The target is a TF-B3 domain-containing protein from Corchorus.

Target sequence: MALCSKIIEHDDTGRYLTINQIYTEPFPSAAASGKLRVEDNNGIVWILSYRVKSGGTRVFSGDWPRFVQNYKVKAGNTIVIGMNGTGSTDHKIEVM

Starting minibinder: MSEIIRRGAKALKRYGTLIIDLEGDKLRLYAAAKNEPPIQFAEFRGPEARRVKALFEEAYSTREGKRRWRELLRQ

In silico complex, binder last:
């Protein structure tokens, strides 16, 4: 299971969430963009479109601004994104 | 085991990003600063990896765990 935590910065509370995330990049991972389906604690599924910049940084968009508004995400909060171990949705998301 | 949670919180606070990666029976902890490659700072195997995974899951999923986590980030 992979789990990523980030302390939200002001720049993350708008259109984009930026996460420097390891992909196990030494392995044959070629995806430069994609979509991440994340399920929150209320069972709502958010679709986060992303691009991978050089150096491995992921820039998420898609439903991210709606997530920010729905949960009133602000700088200093911690976002946690992890794998759903047994669920039908690939990932889960939570704001702490 | 509480020591690894403290190290995780310290890494998250210092770098801004903490990554917990479990592949097979090996768990690795990475910290990453903005626009820099992640740096591995811990590794656990077998039953110990599962215990560490559970500790972080508790820290992120329970009311008490979240409270302790936020407190550690303020230190």
């Amino acid at each position: 299971m992979a789990l990523c935590s980030k302390i939200i910065e002001h720049d993350d509370t708008g259109r984009y969430l930026t996460i420097n995330q390891i992909y196990t990049e030494p392995f044959p991972s070629a995806a430069a963009s994609g979509k991440l389906r994340v399920e929150d604690n209320n069972g709502i599924v958010w679709i986060l479109s992303y691009r991978v910049k050089s150096g491995g940084t992921r820039v998420f968009s898609g439903d991210w601004p709606r997530f920010v508004q729905n949960y009133k995400v602000k700088a200093g909060n911690t976002i946690v994104i992890g794998m759903n171990g047994t669920g039908s949705t690939d990932h889960k998301i939570e704001v702490m | 085991m509480s020591e690894i949670i403290r190290r995780g919180a310290k890494a998250l606070k210092r770098y801004g990003t903490l990554i917990i990666d479990l592949e097979g029976d090996k768990l690795r902890l990475y910290a990453a600063a903005k626009n820099e490659p992640p740096i591995q700072f811990a590794e656990f195997r077998g039953p110990e990896a599962r215990r560490v995974k559970a500790l972080f899951e508790e820290a992120y999923s329970t009311r008490e765990g979240k409270r302790r986590w936020r407190e550690l980030l303020r230190q």

All the structures here, and the effects of all sequence changes, come from computation rather than measurement.

The first candidate gives the binder aspartate in place of Ile19 and tryptophan in place of Tyr60. Ile19, on the first strand, packs against target Gln21 and Ile22; Tyr60, on the second helix, covers target Leu3, Ser5, Val80 and Met96 and hydrogen-bonds to Ser5. The pair scores far below the starting design, with no reliable docking. Burying a carboxylate could be costly, as could fitting in the larger ring.

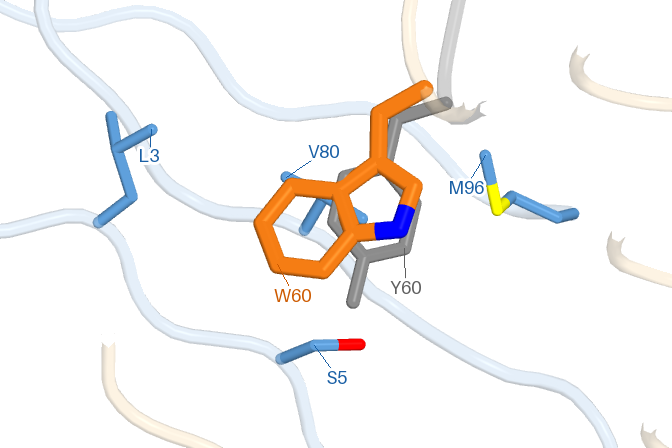
Tryptophan in place of Tyr60 near target Leu3, Ser5, Val80 and Met96, with the old side chain gray, the new one orange and the target blue. Dashes in these pictures mark polar contacts in a single prediction; the text follows the consensus of the predictions, so the two can differ.

Next comes leucine in place of both Tyr60 and Arg70, a third-helix residue that only grazes target Met96. Predicted affinity rises, and this becomes the incumbent. Leu60 keeps only the contact with target Leu3, but Leu70 packs on Met96, and binder Lys34 adds a salt bridge to target Asp11. Leucine plausibly suits a methionine neighbor better than arginine does, though either substitution could carry the gain.

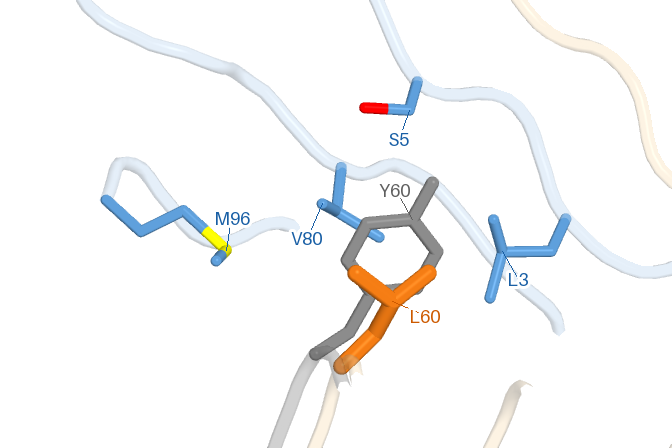
Leucine in place of Tyr60, with target Leu3, Ser5, Val80 and Met96.

Proline in place of Ala32 is paired with aspartate in place of Glu36. Both original residues meet target Asn20, the alanine by packing and the glutamate through a backbone hydrogen bond. Predicted affinity falls steeply. The binder shifts, Pro32 hardly reaches Asn20, Asp36 makes no lasting contact, and binder Lys34 loses its salt bridges to target Glu9 and Asp11. The loop following the second strand has probably been reshaped.

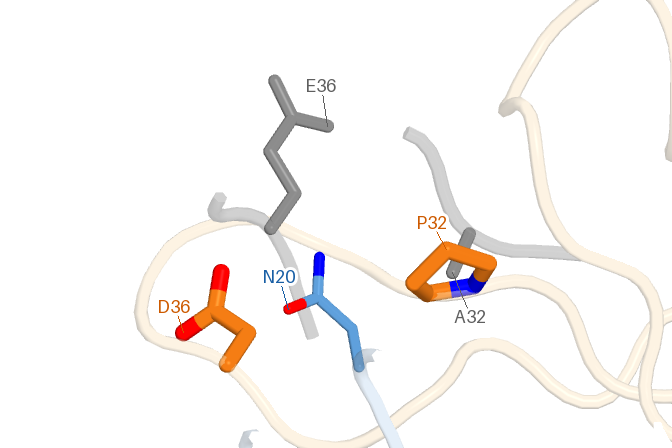
Proline in place of Ala32 and aspartate in place of Glu36, with target Asn20.

Back on the first strand, the binder takes lysine in place of Ile19, which in the incumbent rests on target Met1 and Ile22, and asparagine in place of Asp21, which brushes target Met1, Ala2, Thr24 and Glu25. The candidate scores far below the incumbent and finds no convincing pose. A charge against nonpolar neighbors at 19 is again a suspect.

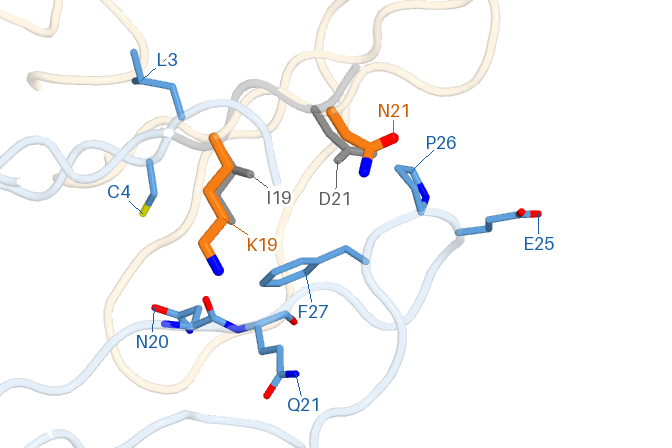
Lysine in place of Ile19 and asparagine in place of Asp21, overlaid on the earlier pose near target Leu3, Cys4, Asn20 and Glu25.

Another candidate has alanine in place of Asp21 and leucine in place of Lys13, a first-helix residue just within reach of target Ile7. This is predicted to diminish binding greatly, and the docking becomes uncertain. Such light original contacts do not explain the loss.

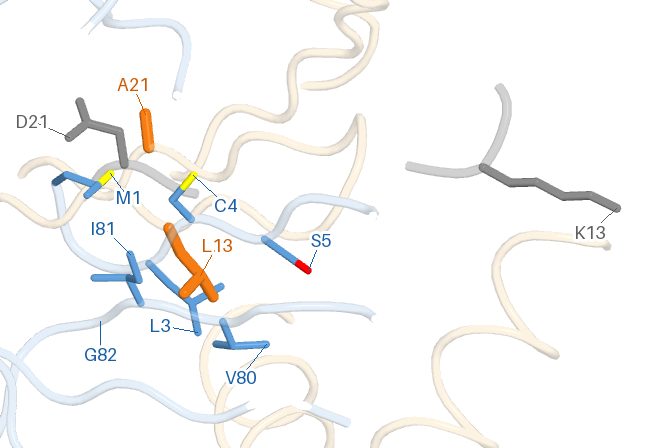
Alanine in place of Asp21 and leucine in place of Lys13, overlaid on the earlier pose near target Met1, Leu3, Cys4 and Ser5.

Binder Gly16, in the loop before the first strand, makes a main-chain hydrogen bond with target Ile7, while Leu73 on the third helix skims target Thr78. Proline in place of Gly16, with threonine in place of Leu73, is expected to hurt badly. No dependable complex emerges. Proline lacks an amide hydrogen and restricts the backbone, so it could well disrupt this turn.

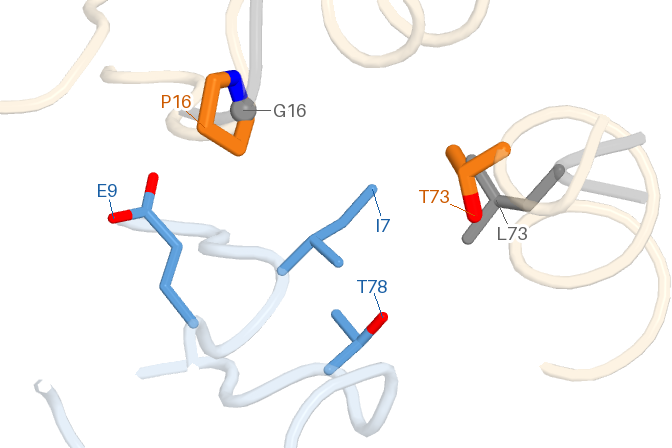
Proline in place of Gly16 and threonine in place of Leu73, with target Ile7, Glu9 and Thr78.

Tryptophan in place of Gly16 comes with leucine in place of Ile20, which pairs its backbone with target Ala2 and Leu3 and packs on the latter. Predicted affinity falls sharply, leaving no trustworthy pose. The turn may have no room for an indole, and leucine favors a strand less than isoleucine does.

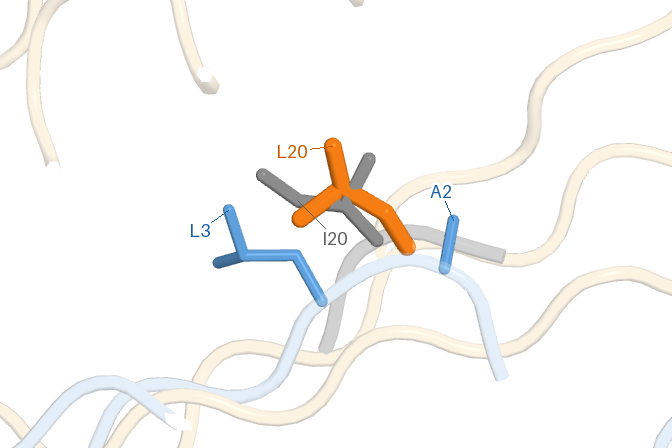
Leucine in place of Ile20, overlaid on the earlier pose beside target Ala2 and Leu3.

Now the binder carries aspartate in place of Glu23, a first-strand residue with no persistent target contact, and phenylalanine in place of Leu60, which touches target Leu3. It scores below the incumbent. Phe60 extends to target Val80 and Met96, but Asp23 sits close to target Glu25. Repulsion may outweigh the added packing, or the ring may simply be no advantage.

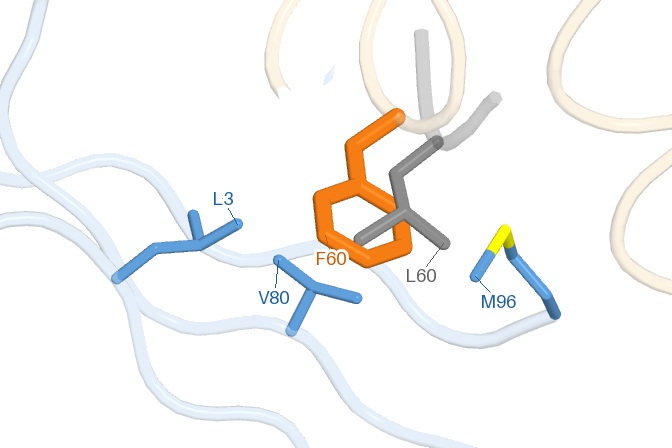
Phenylalanine in place of Leu60, with target Leu3, Val80 and Met96.

Leu12, on the binder's first helix, lies across target Ser5, Lys6 and Ile7, where Gly16 also bonds. With asparagine in place of Leu12 and aspartate in place of Gly16, predicted affinity falls a long way. The binder has no well-defined position. Asparagine gives up nonpolar cover for the target strand, and the turn may need glycine's backbone freedom.

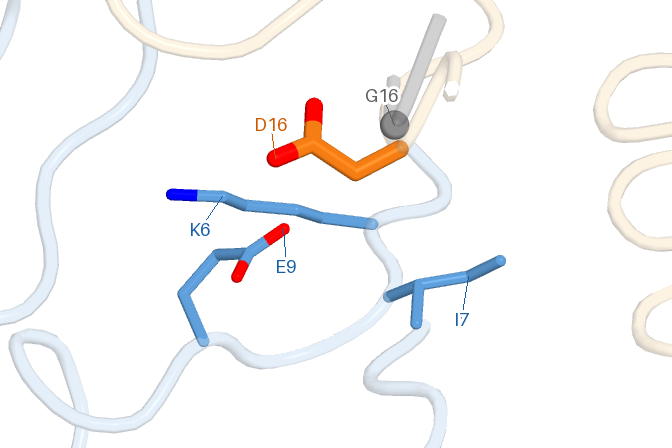
Aspartate in place of Gly16, with target Lys6, Ile7 and Glu9.

The following candidate has methionine in place of Leu18, whose backbone pairs with target Ser5, and lysine in place of Asn35, at the fringe of target Asn20. It scores well below the incumbent, a large loss. Met18 keeps the pairing and Lys35 stays peripheral, but binder Lys34 loses target Asp11, Glu36 loses Asn20, and Pro38 moves from target Ile22 to Tyr23. The damage seems to lie in a displaced loop.

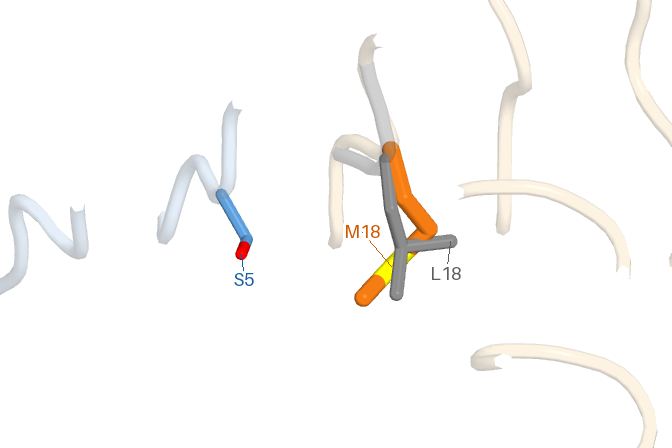
Methionine in place of Leu18, with target Ser5.

Phenylalanine in place of Leu12 and aspartate in place of Leu60 alter the side chains resting on target Ser5 to Ile7 and on target Leu3, respectively. Together they are expected to hurt severely, and no credible pose remains. A carboxylate against leucine is an obvious liability, so this says little about the phenylalanine.

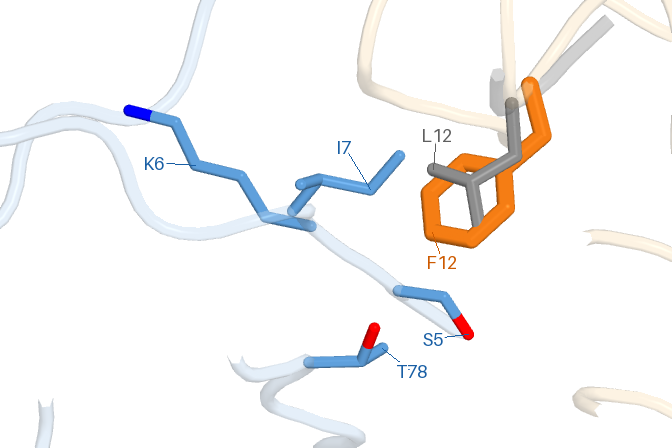
Phenylalanine in place of Leu12, with target Ser5, Lys6, Ile7 and Thr78.

Then come phenylalanine in place of Ile19, the neighbor of target Met1 and Ile22, and isoleucine in place of the loosely engaged Asp21. The pair is predicted to boost binding and becomes the incumbent, retaining Leu60 and Leu70. Phe19 reaches target Cys4, Ile19, Asn20, Ile22 and Phe27, Ile21 packs on target Ala2 and Ile22, and binder Pro38 gains target Asn20. These side chains project from the same face of the strand and appear to fill a largely hydrophobic patch together, while a negative charge near target Glu25 disappears.

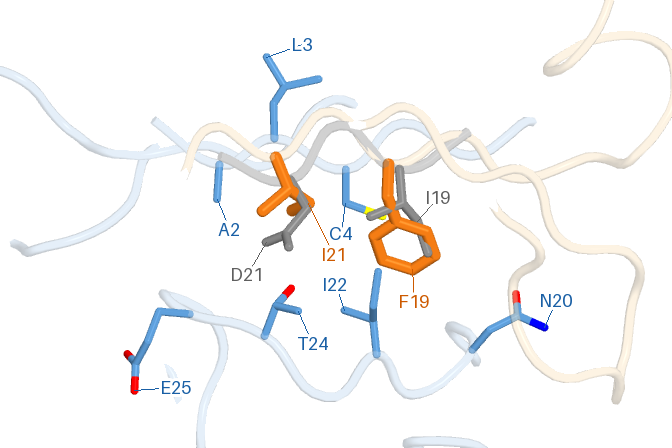
Phenylalanine in place of Ile19 and isoleucine in place of Asp21, with target Ala2, Cys4, Asn20 and Ile22.

On this background, glutamine in place of Leu12 and leucine in place of Ala32 change the contacts with target Ser5 to Ile7 and with target Asn20. Predicted affinity falls drastically, and the docking is unresolved. A polar residue may cover the target strand poorly, and leucine may crowd Asn20.

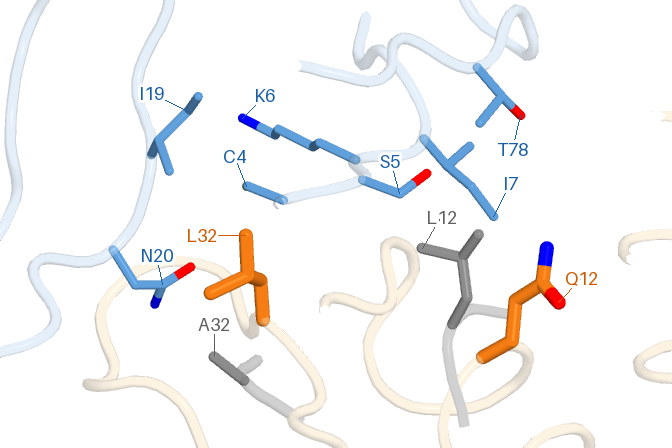
Glutamine in place of Leu12 and leucine in place of Ala32, overlaid on the earlier pose near target Ser5, Lys6, Ile7 and Asn20.

Binder Leu22 both pairs with and packs on target Met1, and Trp69 on the third helix leans on target Met96. Isoleucine in place of Leu22, with phenylalanine in place of Trp69, scores far below the incumbent. Both new residues keep those contacts; binder Leu60 gains Met96, and Pro38 loses target Asn20. Such small differences leave the size of the drop unexplained.

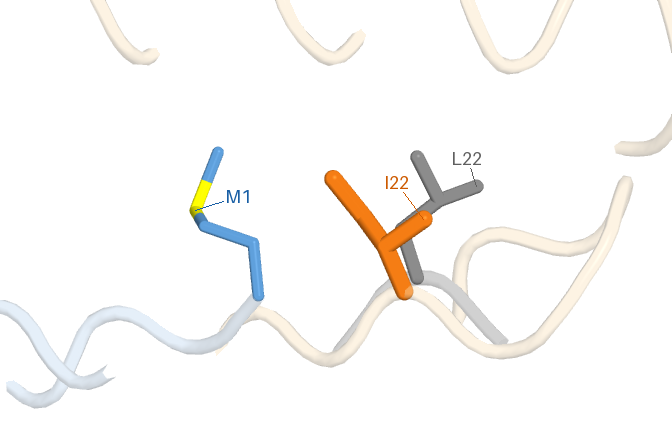
Isoleucine in place of Leu22, with target Met1.

Aspartate in place of Glu23, which now grazes target Thr24 and Glu25, is combined with serine in place of Ala33, whose backbone hydrogen-bonds to target Asn20. This is predicted to diminish binding. Ser33 keeps the bond, but Asp23 has no regular partner and binder Pro38 slips off Asn20. Looser loop packing may be responsible, although both candidates with Asp23 have lost ground.

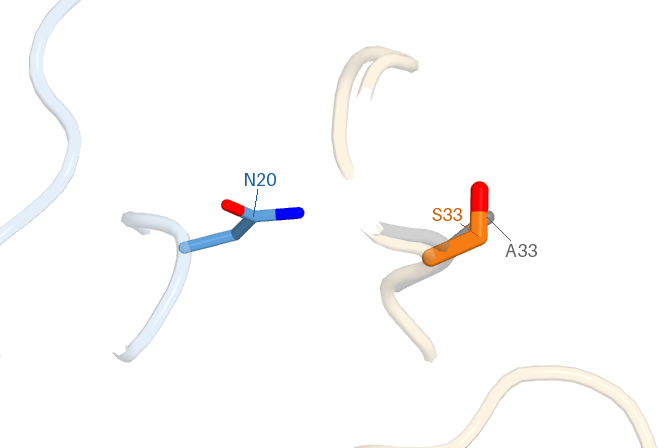
Serine in place of Ala33, with target Asn20.

Arginine goes in place of both Ile21, which packs on target Ala2 and Ile22, and Lys34, which bridges to target Glu9 and Asp11. Predicted affinity falls heavily. Arg21 keeps Ile22 and bonds to the backbone of target Glu25 but loses Ala2. Arg34 bridges to target Glu9 and Asp12 while approaching the like charge of target Lys6. Binder Tyr30 bonds to target Thr24, and binder Pro37 and Pro38 meet target Tyr23, with Pro38 leaving Asn20. The new contacts apparently cannot repay the lost packing and added repulsion.

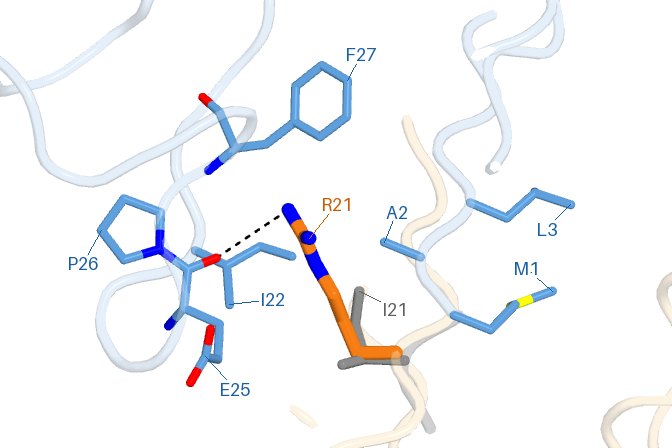
Arginine in place of Ile21, with target Ala2, Ile22 and Glu25.

The next candidate has arginine in place of Leu27, a second-strand residue in marginal contact with target Met1, and aspartate in place of Glu36, a backbone partner of target Asn20. It scores far below the incumbent, without a settled pose. Asp36 has accompanied a large loss before, though arginine could also disturb the binder's own packing.

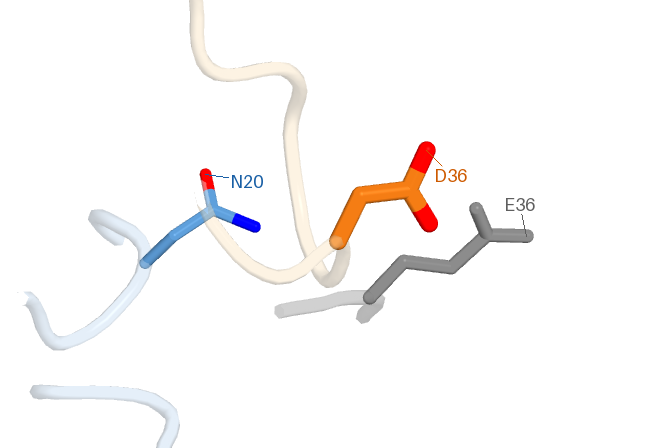
Aspartate in place of Glu36, overlaid on the earlier pose beside target Asn20.

Tryptophan in place of Lys53, which packs on target Met1 from the second helix, joins phenylalanine in place of Trp69, over target Met96. Predicted affinity is essentially unchanged, and the incumbent stays. Trp53 spreads across target Met1, Ala2 and Leu3, Phe69 keeps Met96, and binder Leu60 trades Leu3 for target Val80 and Met96. Packing seems redistributed rather than improved. Since Phe69 is tolerated here, suspicion for the earlier drop shifts toward the binder's Ile22, unless Trp53 is compensating.

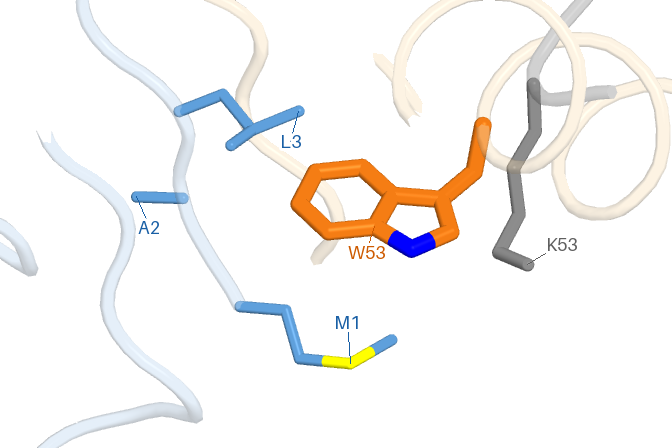
Tryptophan in place of Lys53, with target Met1, Ala2 and Leu3.

Glutamate in place of Phe19, which covers the patch around target Cys4, Ile22 and Phe27, is tried with serine in place of Ala33, beside target Asn20. The pair is expected to hurt greatly. Glu19 retains only Ile22, Ser33 keeps its backbone bond, and binder Pro38 loses Asn20. Ser33 appeared earlier with a milder loss, so replacing the ring with a charge is probably the main cost.

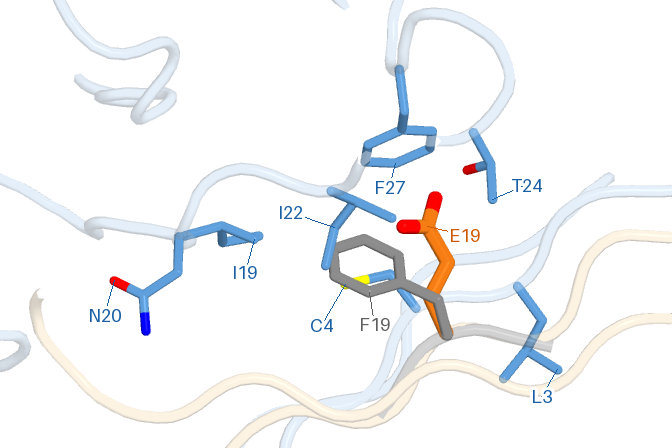
Glutamate in place of Phe19, with target Cys4, Ile19, Asn20, Ile22 and Phe27.

The best design overall carries Phe19, Ile21, Leu60 and Leu70. It scores far above the start, and its interface is predicted with confidence.

Final sequence: MSEIIRRGAKALKRYGTLFIILEGDKLRLYAAAKNEPPIQFAEFRGPEARRVKALFEEALSTREGKRRWLELLRQ

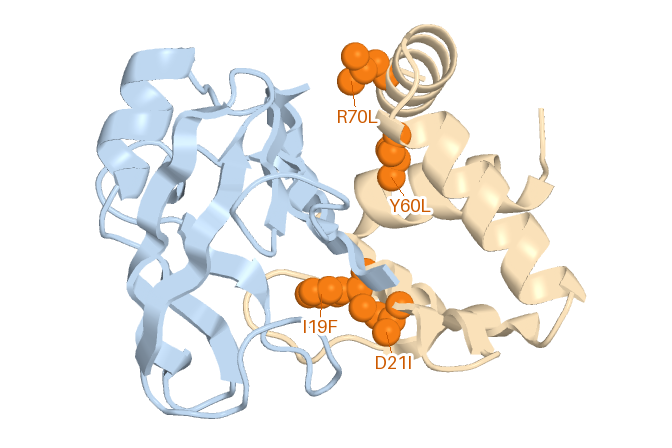
The final complex, with the target pale blue, the binder pale orange and the side chains that differ from the start as orange spheres.

The predictions favor a binder that extends the target's sheet, with the backbones of Gly16, Leu18, Ile20 and Leu22 paired to target Ile7, Ser5, Leu3 and Met1. Nonpolar side chains surround that seam: an aromatic at binder position 19 and isoleucine at 21 for the patch around target Ile22, leucine at 12 over target Ser5 to Ile7, leucine at 60 on target Leu3, and hydrophobic residues at 69 and 70 on target Met96. At the edges, the favored design keeps binder Ala32 and its adjoining loop fitted around target Asn20, Lys34 bridged to target Glu9 and Asp11, and Lys66 bridged to target Glu94.

Because substitutions came in pairs, individual blame is tentative. Still, the predictions argue against charge at binder positions 19 and 60, arginine at 21 and 34, aspartate at 23 and 36, and replacing Leu12, Gly16 or Ala32. Even conservative swaps along the paired strand accompany large predicted losses, and extra contacts alone are no sign of a better design.